# Nanobody recognition of the putative ribosomal protein YlxQ

The target is the putative ribosomal protein YlxQ from Bacillota.

Target sequence: MRPFDIPPLLGIARKAGKVIAGQEAVERAVLSKKVCLVIISEDASFNTKDKFISICKSRGINCIIYGTSDVLGKSIGKEARKIIGITDKNFSKEILRRLGATKTTEVGNIVES

Starting nanobody sequence: EVQLVESGGGLVQPGGSLTLSCAASGSISSLFGMAWYRQAPGKKRELVAGIINSGRTEYMDSVKGRFTISRDNAKNSVYLQMNSLRAEDTAVYYCAAFLRYTPPGQLDYWGQGTLVTVSS

A model of the two together, with the target as the first chain:
């Protein structure tokens, strides 16, 4: 099984009360440093992506582009969501680990597919 | 580390055309998309056009119908075809790369810019 099985992990994080959903709610959480990881959907506009990447960078918060808004919404039992935030550092670390956000290693550079 | 090299800028008359090129190299496996931004003197940098790996594009309103962004996956390059150029298109044009993962404190990947001057 590949370590990129993210949607089930998002569901578990939601059930644990560790997910914030929606552009405005996540933006406020980033500015107040209440979030450890921001996930931006692939179908968000370039302006939306740029906005969140910028505020996450200025606040020292991890930011990724992953999935469609439909996939993200379904993963947390909601309608389509372009932006979600993970408020728990352990869930955030595990999500990043599963995405292969590793330092550049020989294993990480070799295609496993 | 991603390296971006722009080319294609220059002086052109109103109504003319230019093609900008941006070649990406280095650690590009996490690259999600690329975009062109521009900055005119005394103005903020603004998005002109962007393209993501799926081929989906986005344009600022003032360039729709005049500018076209395209991608050559074999060369890891994006192009901005600029037609019907106007004086207000005069700016330094920057290529930017968007990564799937942006760690805290990570610098954005931007080219050094290429000047486009539209004057009669």
């Amino acid at each position: 099984m590949r370590p990129f099985d993210i949607p089930p992990l998002l569901g578990i994080a939601r059930k644990a009360g560790k997910v914030i959903a929606g552009q405005e709610a996540v933006e406020r959480a980033v500015l107040s440093k209440k979030v450890c990881l921001v996930i931006i959907s692939e179908d968000a506009s370039f302006n939306t992506k740029d906005k969140f990447i910028s505020i996450c960078k200025s606040r020292g918060i991890n930011c990724i582009i992953y999935g469609t808004s439909d996939v993200l919404g379904k993963s947390i039992g909601k309608e389509a969501r372009k932006i979600i935030g993970i408020t728990d550092k352990n869930f955030s670390k595990e999500i990043l680990r599963r995405l292969g956000a590793t330092k550049t290693t020989e294993v990480g550079n070799i295609v496993e597919s | 580390e991603v390296q971006l090299v722009e080319s294609g800028g220059g002086l052109v008359q109103p109504g003319g055309s230019l093609t900008l090129s941006c070649a990406a190299s280095g650690s590009i496996s996490s690259l999600f998309g690329m975009a062109w931004y521009r900055q005119a003197p005394g103005k903020k940098r603004e998005l002109v056009a962007g393209i993501i790996n799926s081929g989906r594009t986005e344009y600022m309103d003032s360039v729709k119908g005049r500018f076209t962004i395209s991608r050559d996956n074999a060369k890891n390059s994006v192009y901005l075809q600029m037609n019907s150029l106007r004086a207000e298109d005069t700016a330094v044009y920057y290529c930017a790369a968007f990564l799937r993962y942006t760690p805290p404190g990570q610098l954005d990947y931007w080219g050094q810019g290429t000047l486009v001057t539209v004057s009669s």

All structures and outcomes here are computed, so each comparison reflects a predicted interface and not a measured affinity.

## 1. Mutant I51F

The edit I51F, in CDR2, is predicted to diminish binding relative to the starting nanobody, which remains the template, meaning the best design so far. Binder I51 only grazes target F46, and with phenylalanine in its place the nanobody has no reliable pose. So slight a contact explains little, although the larger ring may disturb neighbouring binder residues.

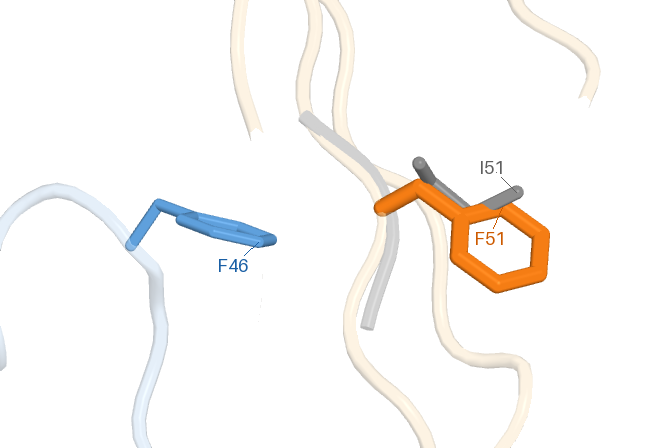
I51F beside target F46, with the mutant laid onto the earlier design's pose, the old side chain in gray, the new one in orange and the target in blue. In every panel, a dashed line is a polar contact in that particular model; a bond that most other predictions lack is treated as absent in the text.

## 2. Mutant R56A

Predicted binding also diminishes with R56A in CDR2, and the template is unchanged. The arginine donates a hydrogen bond to the backbone of target E42, while lying near the like charge of target K49. Alanine can do neither, and the mutant's placement is uncertain. The long polar side chain seems to be worth more than any repulsion it causes.

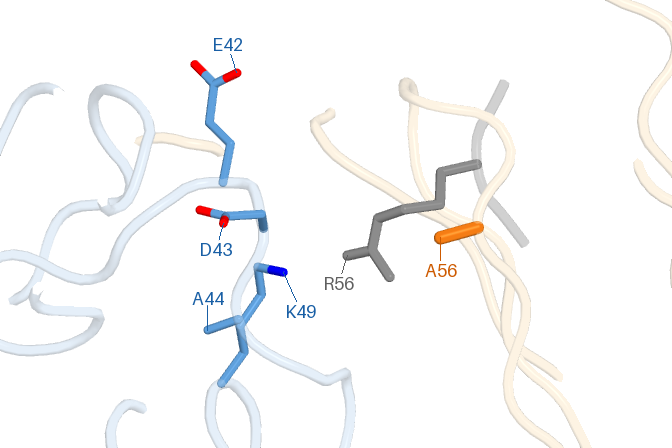
R56A with target E42, D43, A44 and K49.

## 3. Mutant T102G

In CDR3, T102G is predicted to boost binding greatly, and this mutant becomes the template. The threonine rests against target I53 and forms a backbone-to-backbone hydrogen bond with target C63, whereas the glycine has no lasting contact. The pose shifts, and binder L107 settles against target I53, C63 and I64. Meanwhile, binder Y101 leaves target I64 and binder P104 leaves target G60. Glycine allows backbone shapes that a branched threonine resists, so it probably lets the loop bring its leucine onto this nonpolar patch.

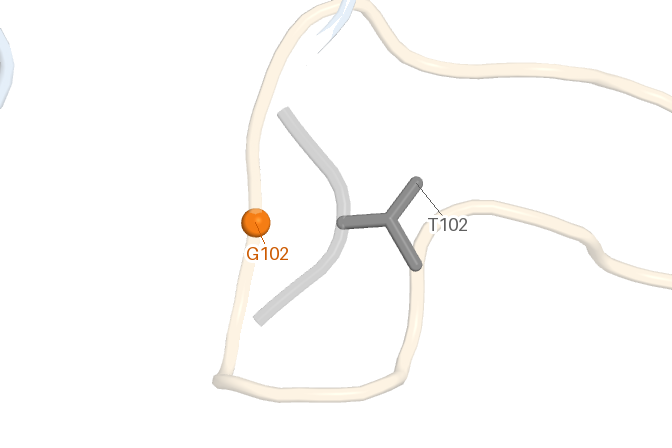
T102G, with the old binder laid onto the new pose and no target residue near enough to be drawn.

## 4. Mutant R100I

The CDR3 edit R100I is expected to diminish binding sharply and is not kept. Isoleucine preserves the backbone hydrogen bond to target I65 but cannot replace the arginine's salt bridge to target E42. Binder F32 also loses its packing against target I65. The lost charge pair is the likeliest cause, perhaps compounded by the looser packing nearby.

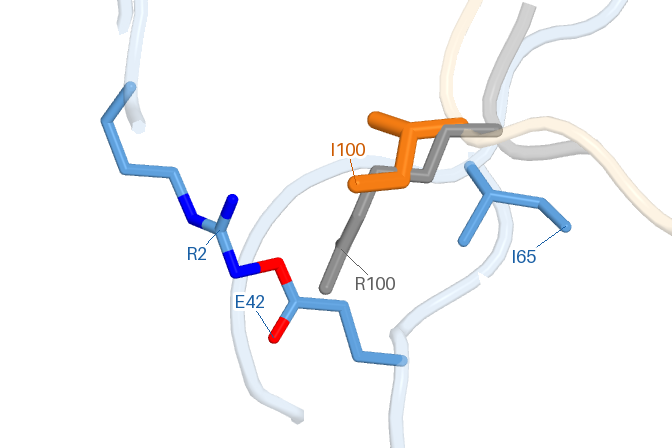
R100I with target R2, E42 and I65.

## 5. Mutant L107D

Computed binding is greatly diminished by L107D in CDR3, so the template keeps leucine. That side chain covers I53 on a target helix and C63 and I64 on a target strand, while the aspartate mutant finds no dependable pose. A short carboxylate would have to shed water against this surface with little in return, which plausibly accounts for the loss.

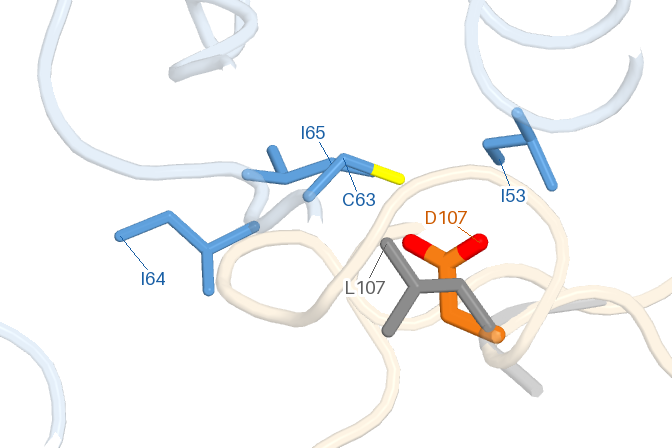
L107D laid onto the earlier design's pose, with target I53, C63, I64 and I65.

## 6. Mutant F32R

F32R, in CDR1, is predicted to diminish binding severely and is set aside. The phenylalanine lies against target E42, K49 and I65, but the arginine mutant cannot be placed with confidence. Although arginine could in principle pair with the glutamate, it would also bring positive charge toward the lysine. An uncharged ring probably fits better among the carbon chains of these residues.

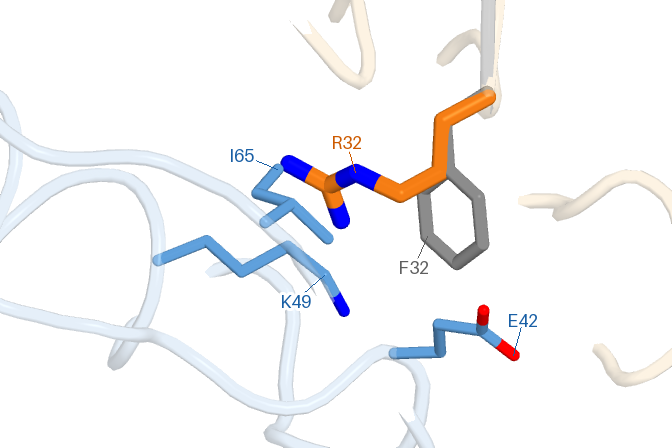
F32R laid onto the earlier design's pose, with target E42, K49 and I65.

## 7. Mutant D108T

With D108T in CDR3, the prediction is a boost in binding, and the edit joins the template. The aspartate packs against target I53 and forms a salt bridge with target K57, but it also sits near the negative charge of target D50. Threonine merely brushes I53. Binder Q106 now hydrogen-bonds to target K57, and binder R56 is no longer close to the charge of target K49. Relief of repulsion may outweigh the lost salt bridge, especially as the lysine finds another partner.

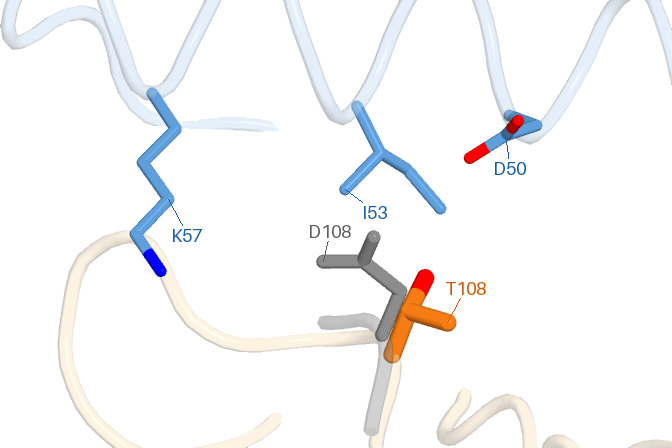
D108T with target D50, I53 and K57.

## 8. Mutant Y101F

Y101F in CDR3 leaves predicted binding essentially unchanged, and the template retains tyrosine. Binder Y101 lies against target L99 and A101. Phenylalanine keeps these contacts and adds target I64, without an evident benefit. The hydroxyl therefore appears dispensable, as might be expected where the partners are nonpolar.

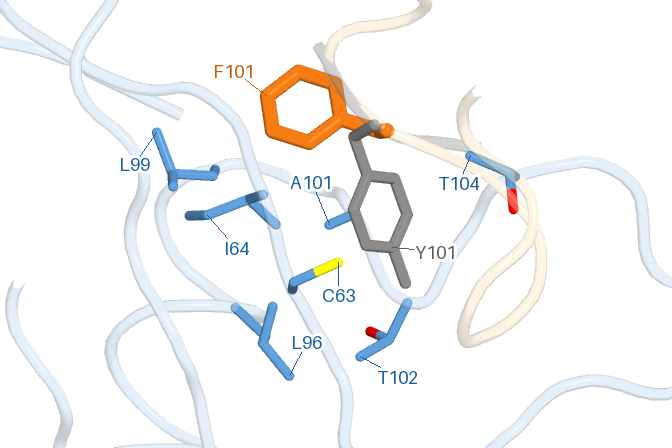
Y101F with target C63, I64, L96, L99, A101, T102 and T104.

## 9. Mutant G50Y

The edit G50Y, in CDR2, is predicted to diminish binding greatly, and glycine stays. Binder G50 makes only glancing contact with target F46, and the tyrosine mutant has no well-defined pose. Binder L47, I52, E58 and F98 already surround that target ring, so the glycine may be valuable for the room it leaves, which a tyrosine would fill.

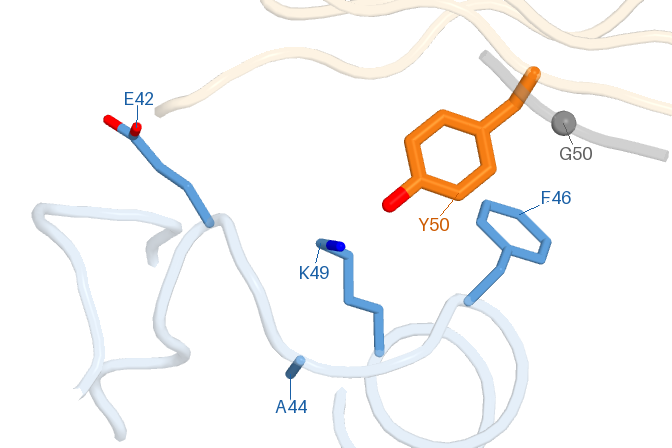
G50Y with target E42, A44, F46 and K49.

## 10. Mutant E58W

Modelled binding diminishes steeply with E58W in CDR2, which is not carried forward. The glutamate lies along target S45 and F46 and accepts a hydrogen bond from the F46 backbone. With tryptophan, no trustworthy pose emerges. The broad, rigid indole is probably too bulky for this position beside the target's phenylalanine.

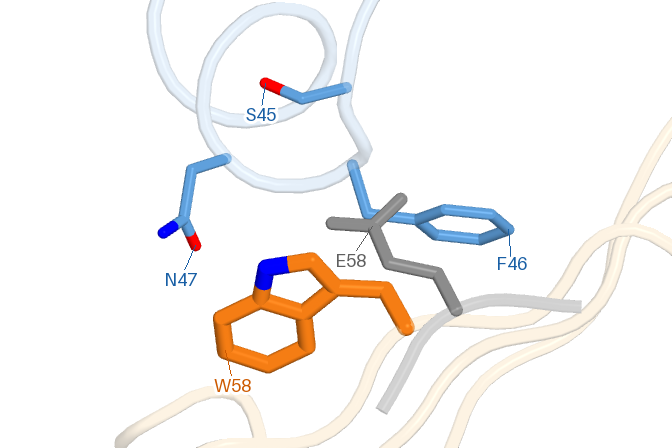
E58W with target S45, F46 and N47.

## 11. Mutant F98Y

F98Y in CDR3 is predicted to boost binding and gives the new template. The phenylalanine contacts target F46, K49, D50 and I53. Tyrosine keeps all but K49 and adds a hydrogen bond to D50. Binder Y37, in the framework, also gains a hydrogen bond to target D50, while binder Q106 loses its bond to target K57. The benefit likely comes from giving the target's carboxylate polar partners while preserving most of the aromatic packing.

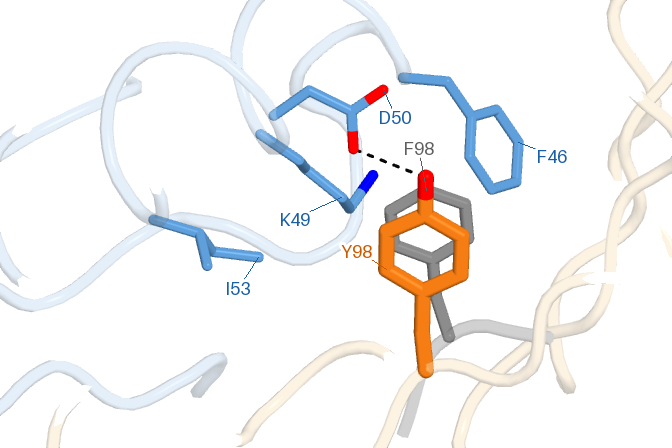
F98Y with target F46, K49, D50 and I53.

## 12. Mutant F32W

In CDR1, F32W is expected to diminish binding by a wide margin, leaving the template as it is. Tryptophan still touches target K49 and I65, but exchanges the contact with target E42 for one with F46. Binder Y98 also comes away from target I53. Aromatic character alone seems insufficient here, and the larger ring may unsettle the packing around it.

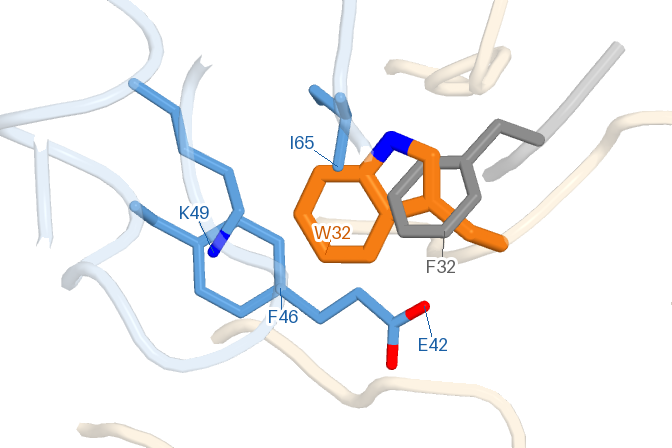
F32W with target E42, F46, K49 and I65.

## 13. Mutant P104L

Predicted binding holds steady with P104L in CDR3, and the edit is not adopted. The proline rests on target N62, whereas leucine has no persistent target contact. Elsewhere, binder Q106 regains its hydrogen bond to target K57. Either the proline's contact contributes little or the regained bond offsets its loss.

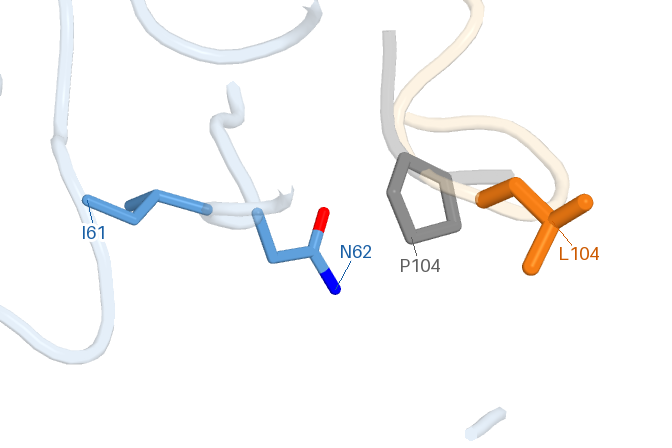
P104L with target I61 and N62.

## 14. Mutant E58A

The CDR2 edit E58A makes no appreciable difference to computed binding, so the template keeps glutamate. Alanine still packs against target F46, but gives up the hydrogen bond to its backbone and the contact with target S45. Binder Q106 again reaches target K57. Since alanine is tolerated, the loss with E58W looks more like crowding than a need for the glutamate's hydrogen bond.

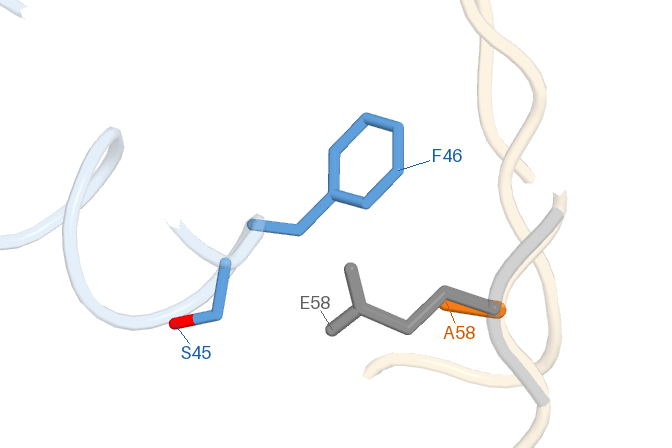
E58A with target S45 and F46.

## 15. Mutant S29M

S29M, in CDR1, is predicted neither to boost nor to diminish binding noticeably, and serine remains. It only skims target K103 and E106, and methionine establishes no stable contact. The position appears to lie at the rim of the interface, where a longer nonpolar side chain finds little to cover.

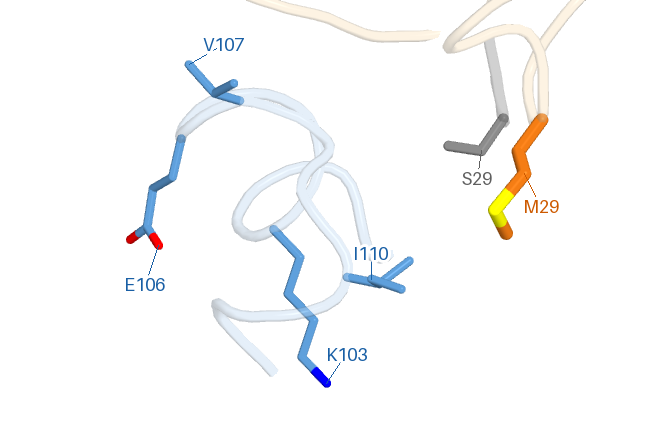
S29M with target K103, E106, V107 and I110.

## 16. Mutant I52K

For I52K in CDR2, the prediction is greatly diminished binding, and the template retains isoleucine. Both side chains touch target F46. The lysine adds a hydrogen bond to the backbone of target E42, but also places its charge near target K49. Repulsion, together with the cost of partly burying a charge, probably exceeds what the new bond provides.

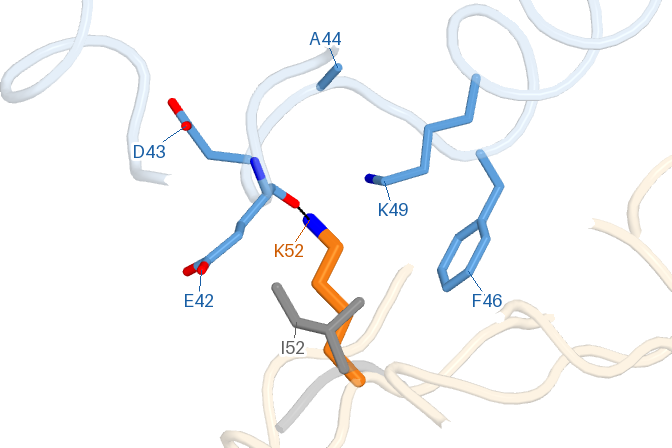
I52K with target E42, D43, A44, F46 and K49.

## 17. Mutant S29H

Expected binding stays about level with S29H in CDR1, and the template does not change. Histidine, like methionine, replaces the serine's faint contacts with target K103 and E106 with nothing durable. That such different side chains fare alike suggests the position has little part in recognition.

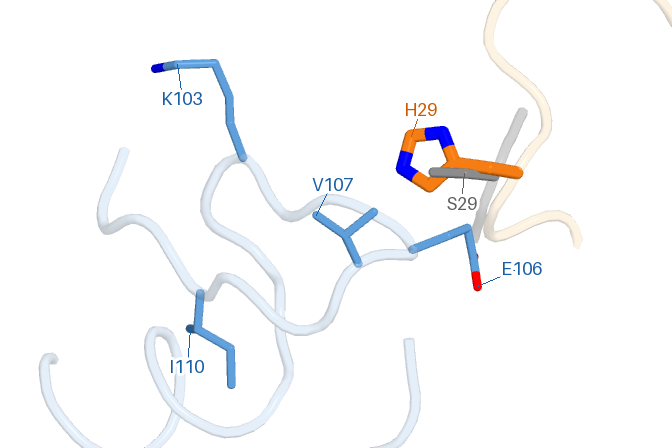
S29H with target K103, E106, V107 and I110.

## 18. Mutant Y101E

The edit Y101E, in CDR3, is predicted to diminish binding and is dropped. In the current template the tyrosine packs against target L99, which glutamate scarcely reaches. Taken with the neutral result for Y101F, this suggests that the ring's nonpolar surface is the useful feature, and that a carboxylate is a poor substitute beside a leucine.

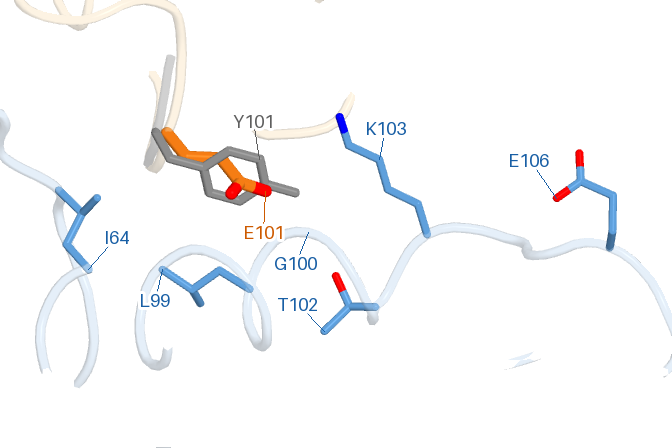
Y101E with target I64, L99, G100, T102, K103 and E106.

## 19. Mutant G50F

G50F in CDR2 strongly diminishes predicted binding, so the template keeps glycine. The light touch on target F46 gives way to an uncertain pose, as it does with G50Y. Because phenylalanine lacks the hydroxyl, the bulk of the ring is the more plausible obstacle in both mutants.

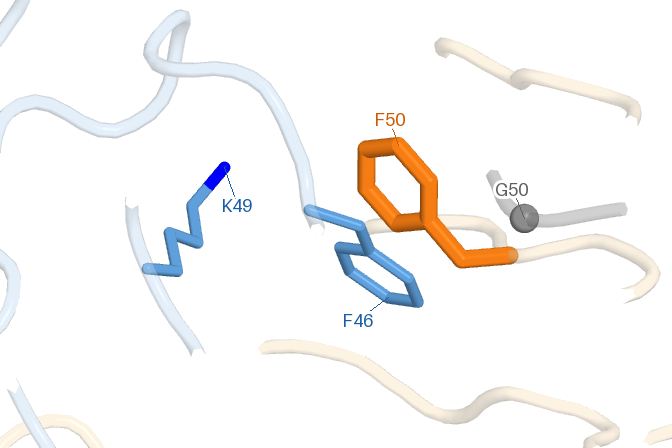
G50F with target F46 and K49.

## The final design and what the target favors

The best design overall carries T102G, D108T and F98Y, which together are predicted to boost binding greatly over the starting nanobody. Its interface is modelled with confidence.

Final nanobody sequence: EVQLVESGGGLVQPGGSLTLSCAASGSISSLFGMAWYRQAPGKKRELVAGIINSGRTEYMDSVKGRFTISRDNAKNSVYLQMNSLRAEDTAVYYCAAYLRYGPPGQLTYWGQGTLVTVSS

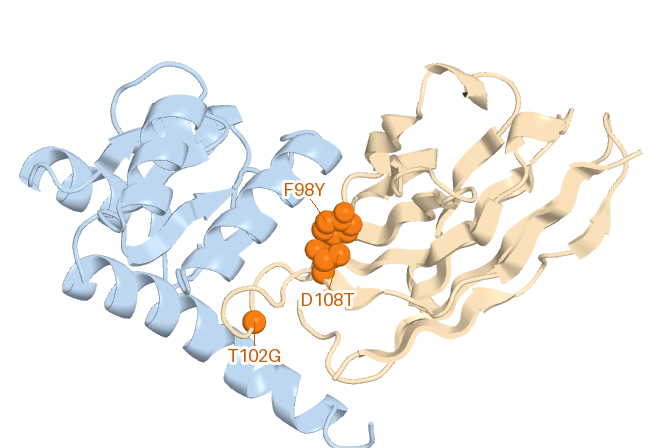
The whole final complex, with the target in pale blue, the binder in pale orange and the side chains that differ from the start as orange spheres.

The predictions favor a close, largely nonpolar fit around target F46, supplied by binder A35, L47, I52, E58 and Y98. Space here appears limited. Binder position 50 favors glycine over an aromatic ring, position 58 accepts glutamate or alanine but not tryptophan, and position 51 prefers isoleucine to phenylalanine. Nearby, binder position 32 favors phenylalanine over both tryptophan and arginine.

The patch formed by target I53, C63 and I64 favors a hydrophobic side chain, binder L107, which reaches it when binder position 102 is glycine. Target L99 is suited by either tyrosine or phenylalanine at binder position 101.

Among polar contacts, the predictions favor binder R100 for its salt bridge to target E42, and binder R56 for its hydrogen bond to the target backbone, at A44 in the final design. Target D50 is best met by the hydroxyls of binder Y37 and Y98, with neutral threonine in place of aspartate at binder position 108.

Binder positions 29 and 104 tolerate the edits tried. The changes to avoid, by these predictions, are large rings that crowd target F46, new positive charge at binder positions 32 and 52 near target K49, and negative charge at binder positions 101 and 107, which face nonpolar surface.